# A Minibinder Against a Bacteroidota Acetyltransferase

The target was an acetyltransferase from Bacteroidota, possibly a single domain of it.

Target sequence: MEIGSNSLIEFNSVFSSELPTGKLTIGNNVKINSNVFLDFTGGLEIDDDVVISKDTYIITHSHGYDPRSLPMPKPLKIGKNVWVGAKVIICENVSLIGENSIIAAGAVVTKNVEANTIVGGNPAKMLKIK

Starting binder: MIRPDRYSEDGEPVVEVEDDNQEVELVDFYAVSDTRLVADFKVGGAPVRVEVEVDDGEIVAQRVTVLGRLTVPN

Predicted starting complex, target first:
């Protein structure tokens, strides 16, 4: 687990891996607000200037259709200057959150997010090009 | 960098922080079962709990909880 300069982690945030190979990297000037859960089982890379708002939950592994099976890694990269809203769920099949994007509060993200877009809802869909 | 998969010569987990200005203090280390270990640290004054699951001498799972405000200086 690596964390860059000027980054801040608020209380009760949890970083978890279910595999010995899980790797977490957090860039510079990143803010992780309180009660965030970051699953890095499949690998999680958070680039510079990202803000993750309260109560957000990020998943990087899958058990398929058998909850007792071994975890399958599902890596994720969050591009620079992304703003993840409060109470967001980023599901396991997401491999990329494009740079400069915004994920509206309460979104359930099931697909990659294009750079320079705003997405929201459950399932999350593009709301606007920035 | 925090890497609970390293051990001291006495068998205690070692936390590595790649920022030389960040102080890390091991506060407590104990087993909660035959397969689960807990290490409590202070990282730059913030309480940090590391829980690991061990199988056949290998760390197979981990959970890090930041129990305060953790800042990484310049």
């Amino acid at each position: 687990m690596e964390i860059g300069s000027n980054s801040l982690i608020e209380f009760n945030s949890v970083f978890s891996s279910e595999l010995p190979t899980g790797k977490l990297t957090i860039g510079n000037n990143v803010k992780i607000n309180s009660n965030v859960f970051l699953d890095f089982t499949g690998g999680l890379e958070i680039d510079d200037d990202v803000v993750i708002s309260k109560d957000t939950y990020i998943i990087t592994h899958s058990h398929g259709y058998d909850p007792r099976s071994l975890p399958m890694p599902k890596p994720l990269k969050i591009g620079k200057n992304v703003w993840v809203g409060a109470k967001v769920i980023i599901c396991e099949n997401v491999s990329l959150i494009g740079e400069n994007s915004i994920i509206a509060a309460g979104a359930v993200v099931t697909k990659n997010v294009e750079a320079n877009t705003i997405v929201g809802g459950n399932p999350a869909k593009m709301l606007k090009i920035k | 960098m925090i890497r609970p998969d390293r051990y001291s010569e006495d068998g205690e987990p070692v936390v590595e922080v790649e920022d030389d200005n960040q102080e890390v203090e091991l506060v407590d280390f104990y087993a909660v079962s035959d397969t689960r270990l807990v290490a409590d640290f202070k990282v730059g004054g913030a309480p940090v709990r590391v829980e690991v699951e061990v199988d056949d001498g290998e760390i197979v799972a981990q959970r890090v909880t930041v129990l305060g405000r953790l800042t990484v200086p310049n």

All structures and binding outcomes described here were computed, not measured.

## The binder's first strand

The first mutant carried I2L, and its predicted affinity was unaltered from that of the starting design, the current lead. Binder I2 had formed a backbone hydrogen bond with target M1, whereas leucine made no steady contact. That bond seemed to contribute little, and the edit was not kept.

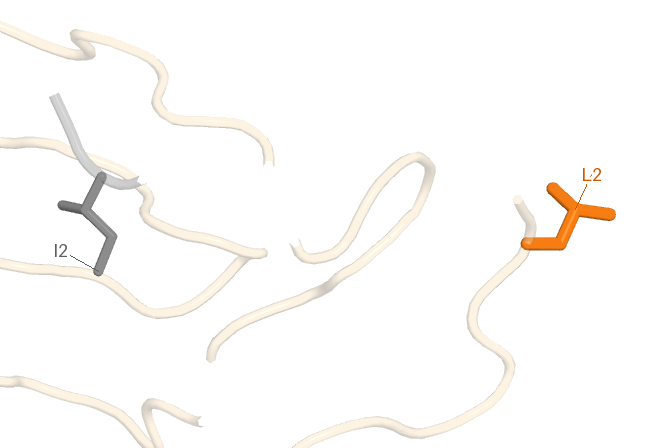
I2L, with the old binder laid onto the new pose; old side chains are gray, new ones orange and target residues blue, though none is close enough to draw here. Here and below, any dashes link polar atoms that lie close in one sampled model; the text counts only contacts that most of the models share.

Relative to the current lead, R6F made the predicted interaction neither stronger nor weaker. Neither arginine nor phenylalanine touched the target steadily from this position. Nearby, binder M1 and I2 lost their contacts with target M1, and binder E18 moved away from the like-charged target E2. The lead stayed as it was.

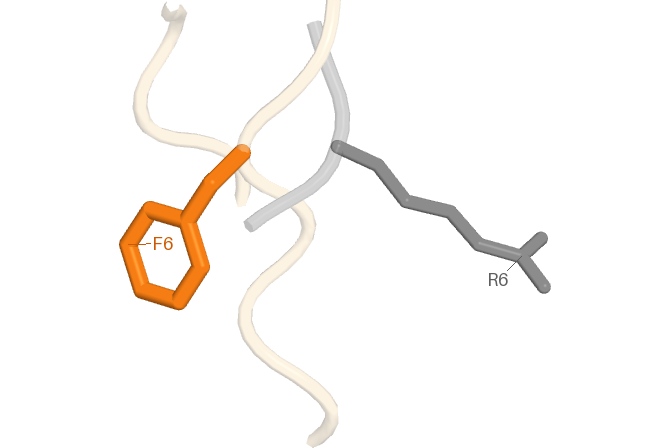
R6F, with no target residue close enough to draw.

## The sixth strand and the loop after it

The R69V mutant's computed affinity appeared to match the current lead's. In the binder's loop, R69 had rested against target L8 and formed a salt bridge with target E10. Valine kept only the L8 contact, suggesting that the charge pair was dispensable. The edit was set aside.

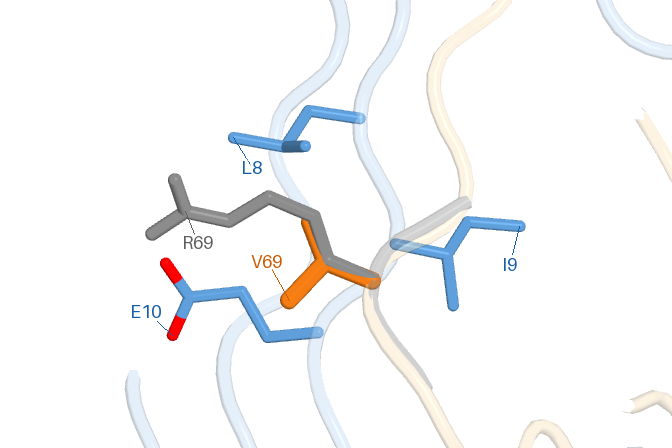
R69V beside target L8, I9 and E10.

With A61S and V66L together, the binder ended up binding worse in the prediction, and no reliable pose emerged. Both sites lay in the sixth strand. A61 had touched target E18, while V66 had packed against target I9 and F15 and hydrogen-bonded through its backbone to target N12 and S13. The longer leucine may have fitted poorly there, but this mutant could not separate the two edits. Neither was kept.

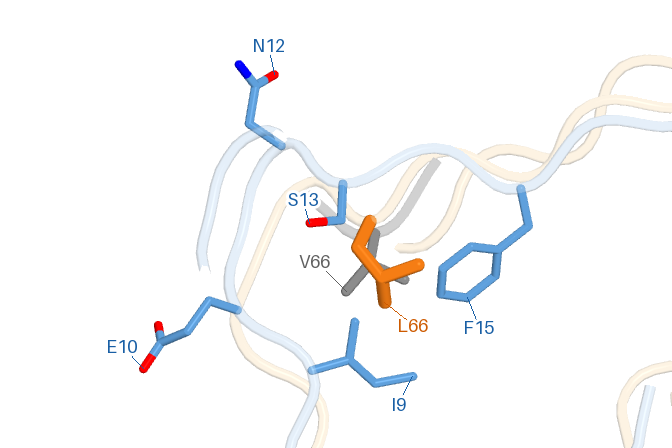
V66L amid target I9, E10, N12, S13 and F15.

The next edit was V60G, and predicted binding was impaired. Binder V60 had only grazed target E18, L19 and P20, and glycine still grazed the latter two. So small a change in contacts hardly explained the loss. Glycine's flexibility may have loosened the sixth strand, and valine was retained.

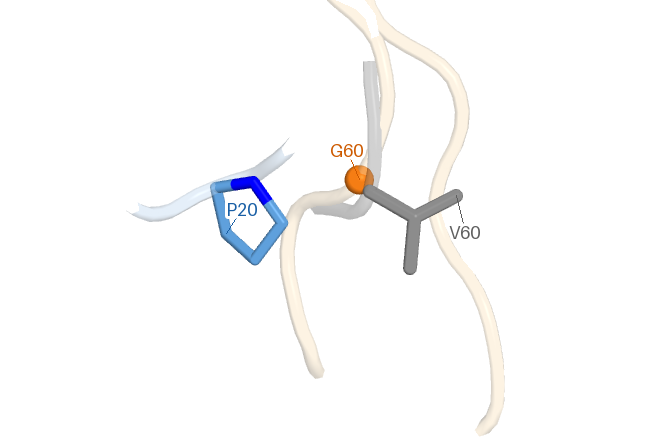
V60G near target P20.

## The amino-terminal region and the seventh strand

A mutant combining R3N and E18D was predicted to perform like the current lead. Binder R3 had brushed target M1, and binder E18 had sat near the negative charge of target E2. Neither replacement made steady contact, and the backbone bond from binder I2 to target M1 disappeared. Easing the apparent repulsion brought no net benefit in this combination, which was dropped.

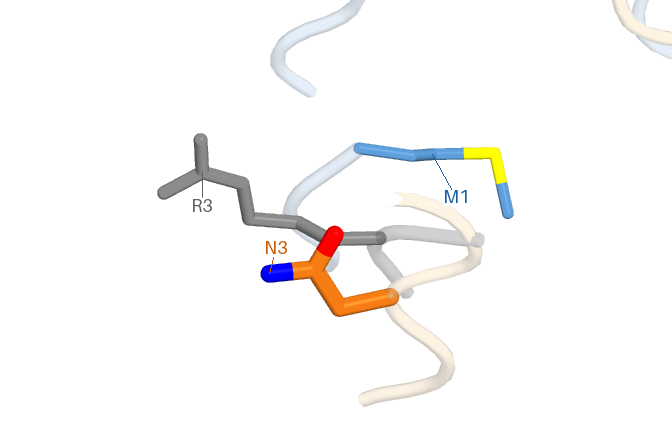
R3N near target M1.

For I2K, predicted affinity was unchanged. Like leucine before it, lysine lost the backbone bond to target M1, and binder M1 also came away from target M1 and E2. Position 2 thus tolerated both hydrophobic and charged side chains, as might be expected of a loosely attached end. Isoleucine stayed.

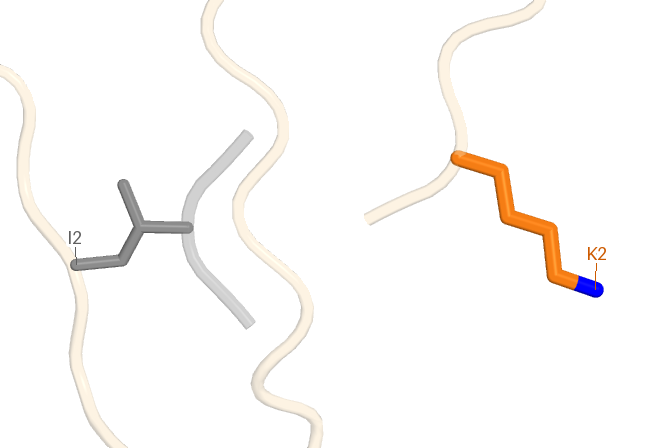
I2K, with the old binder laid onto the new pose and no target residue close enough to draw.

Compared with the current lead, L70Y weakened the modelled interaction, and the complex could not be placed with confidence. Binder L70, in the seventh strand, had both packed against target I9 and shared a backbone hydrogen bond with it. A larger ring with a polar tip may have been hard to accommodate between closely paired strands. The edit was discarded.

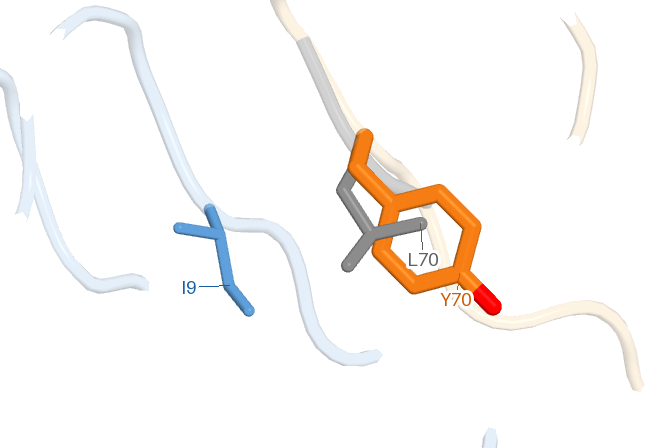
L70Y beside target I9.

The P73T mutant seemed, by computation, to have the same affinity as the current lead. Proline in the binder's tail had lightly touched target S5 and N6. Threonine made no steady contact, and binder T71 lost its packing against target L8. These contacts appeared to matter little, and the lead was unchanged.

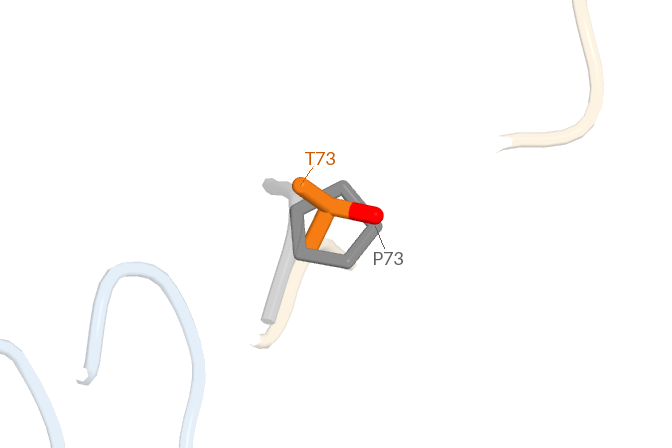
P73T, with no target residue close enough to draw.

As for V72Q, the binder was expected to bind worse, and its pose became uncertain. Binder V72 had nestled against target I3 and G4 while its backbone bonded to target N6 and S7. Glutamine is longer and polar, and plausibly suited this partly hydrophobic site less well than compact valine. It was not adopted.

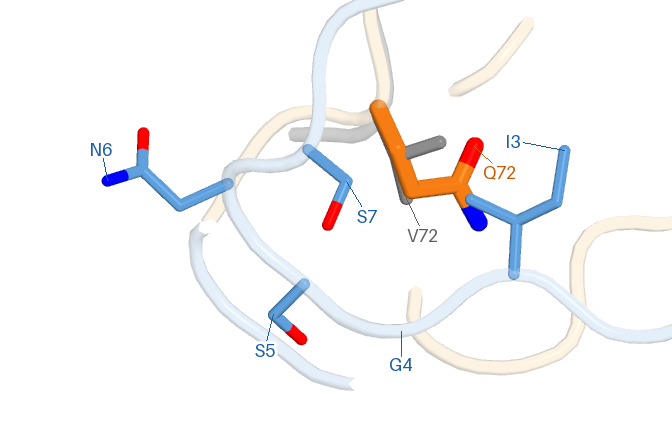
V72Q amid target I3, G4, S5, N6 and S7.

## The terminal residues and the central strand pairing

The binder was next changed by P4F and A61S, and predicted binding was enhanced. P4 had made no steady contact, but F4 packed against target M1 and formed a backbone hydrogen bond with it. Unlike proline, phenylalanine has a backbone NH to offer a neighboring strand. The binder's first strand also found new partners: I2 bonded to target I3 instead of target M1, and R3 lay against target E2. Binder M1 left target M1, and binder E18 drew away from target E2.

S61 touched target E18 just as alanine had. The contacts pointed toward P4F, although this mutant did not isolate it, and the tolerance of serine cast suspicion on V66L in the earlier pair. Both edits entered the current lead.

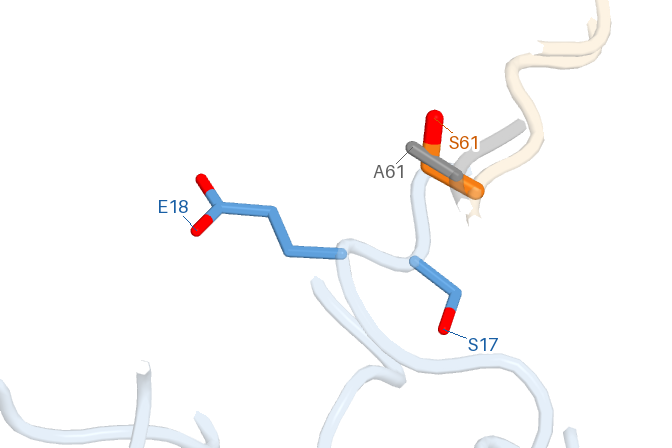
A61S beside target S17 and E18.

N74D was predicted to perform on a par with the new lead. The binder's terminal asparagine had hydrogen-bonded to target N6, whereas aspartate merely skimmed target S5 and N6. A bond at a chain end, where water can readily substitute, was probably worth little. The edit was not carried forward.

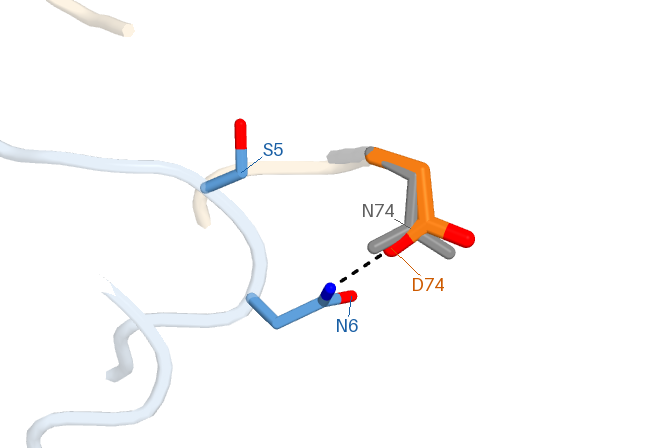
N74D near target S5 and N6.

Predicted affinity improved with Q62V. Valine preserved both of glutamine's contacts, a backbone hydrogen bond to target S17 and packing against target F40. Its branched, nonpolar side chain favors strand geometry and may have steadied this pairing beside the aromatic ring. Elsewhere, binder R6 gained hydrogen bonds to the backbone of target L19 and P20 and packed against P20, while binder R3 lost a salt bridge with target E2. This mutant became the current lead.

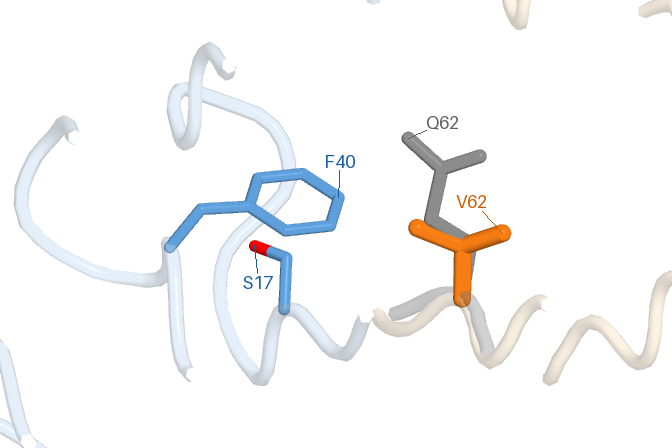
Q62V beside target S17 and F40.

Against that lead, V64L left the computed interaction no stronger and no weaker. Both residues packed against target M1 and F15 and kept the backbone bond to F15. This hydrophobic site evidently had room for a slightly larger side chain but did not reward it, so valine remained.

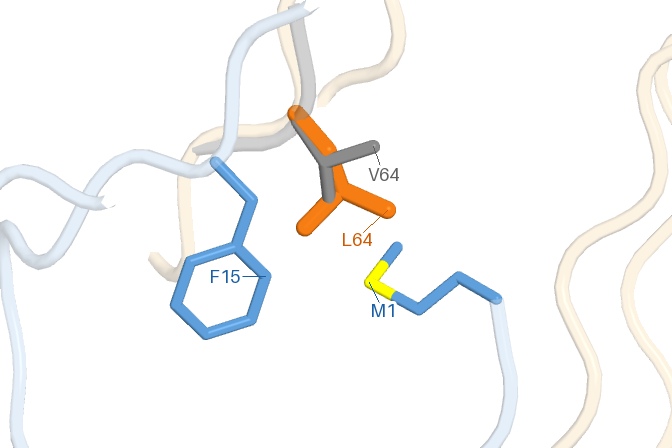
V64L beside target M1 and F15.

The F4P mutant's predicted affinity appeared far lower than the current lead's. Restoring proline removed both the packing and the backbone bond to target M1. Binder I2 also lost its bond to target I3, binder M1 its contact with target E2, and binder R6 its bond to target L19. With S61 still present, this reversal isolated position 4 and suggested that it anchored the first strand. Whether the ring or the backbone bond mattered more remained open. F4 was retained.

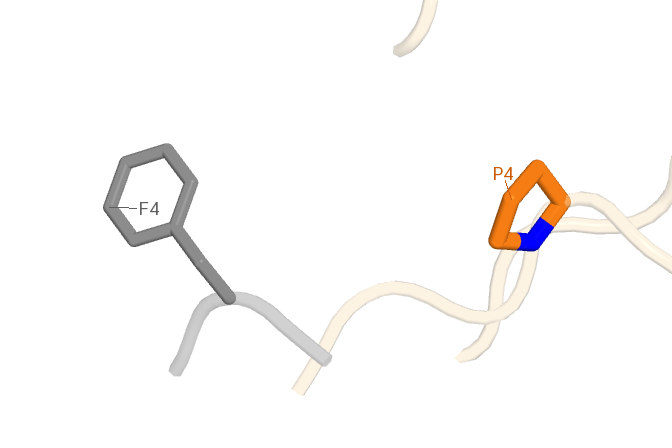
F4P, with the old binder laid onto the new pose and no target residue close enough to draw.

With V62H, the binder came out binding worse in the model. Histidine kept the bond to target S17 and the contact with target F40, and added packing against S17. Binder R63 gained contact with target S16 and binder R3 regained its salt bridge to target E2, but binder R6 lost its hold on target L19 and P20. Like glutamine, histidine is more polar and less strand-favoring than valine, which may explain why both fared worse. V62 stayed.

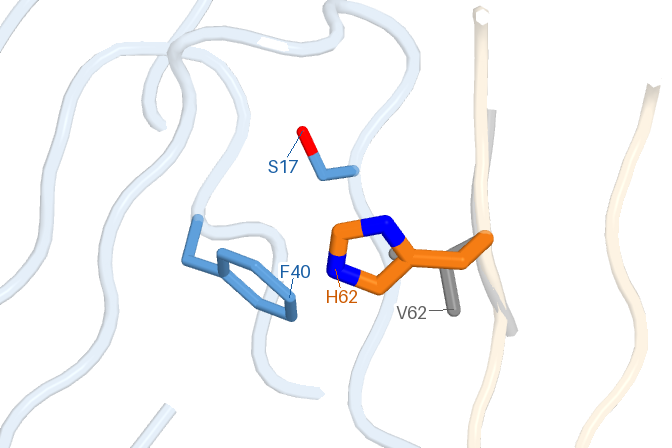
V62H beside target S17 and F40.

The edit R6F was then made in the current lead, and a large enhancement of predicted binding followed. Arginine had hydrogen-bonded to the backbone of target L19, P20 and G22 and packed against P20. Phenylalanine gave up all of this and only brushed target M1, while binder V60 lost a backbone bond to target L19. The contacts did not explain the gain. Since the same edit had been neutral in the starting design, its value apparently depended on the intervening edits, perhaps because F4 had repositioned the strand. The mutant became the new lead.

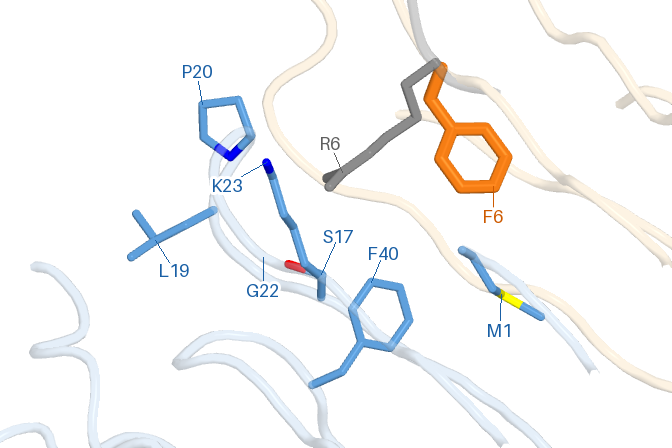
R6F with target M1, S17, L19, P20, G22, K23 and F40.

A mutant bearing R63P and L67Q was predicted to underperform the current lead by a wide margin. Binder R63 had packed against target V14, whereas proline only skimmed target V14, F15 and S16. Both leucine and glutamine at binder position 67 made slight contact with target F11. Binder G68 lost its backbone bond to F11, and binder V72 its packing against target S7. Proline may have distorted the sixth strand, though neither edit was tested alone. Both were rejected.

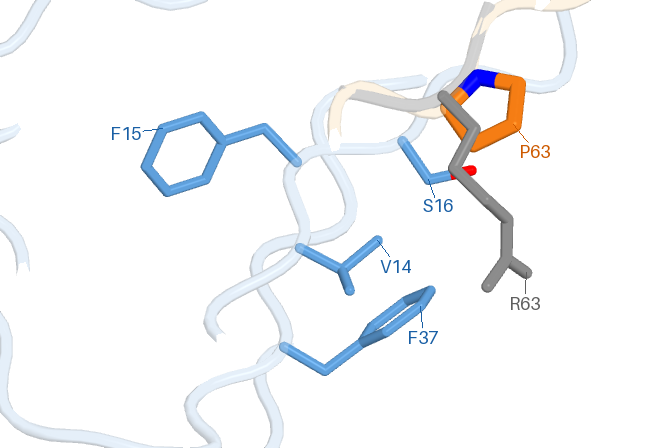
R63P beside target V14, F15, S16 and F37.

## What the target wants from a binder

The best design overall carried P4F, R6F, A61S and Q62V. It had a confidently modelled interface and was predicted to bind far better than the starting design.

Final binder: MIRFDFYSEDGEPVVEVEDDNQEVELVDFYAVSDTRLVADFKVGGAPVRVEVEVDDGEIVSVRVTVLGRLTVPN

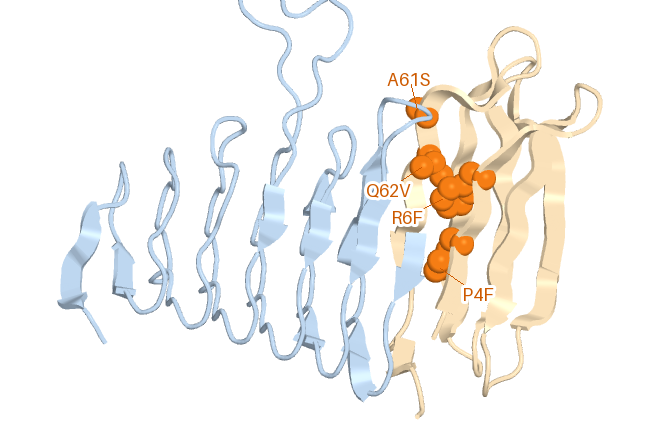
The final complex, with the target pale blue, the binder pale orange and side chains that differ from the start shown as orange spheres.

The predictions favored a binder that paired its backbone with the target's amino-terminal strands. Binder positions 62, 64, 66, 68, 70 and 72 followed the target from S17 back to N6, while positions 2 and 4 bonded to target I3 and M1.

Along the main stretch, the models preferred aliphatic side chains of modest size: valine at binder positions 60, 62 and 72, valine or leucine at 64, leucine at 70, and probably valine at 66. In the first strand, they favored phenylalanine at 4, against target M1, and at 6 once the other edits were present. The tested changes at binder positions 2, 69, 73 and 74 made little difference, and salt bridges were a poor guide to predicted affinity.

The predictions argued against proline at binder position 4 and possibly 63, glycine at 60, and larger, more polar residues at 62, 70 and 72. Overall, they favored side chains that appeared to support the paired strands, even when those side chains added no contacts.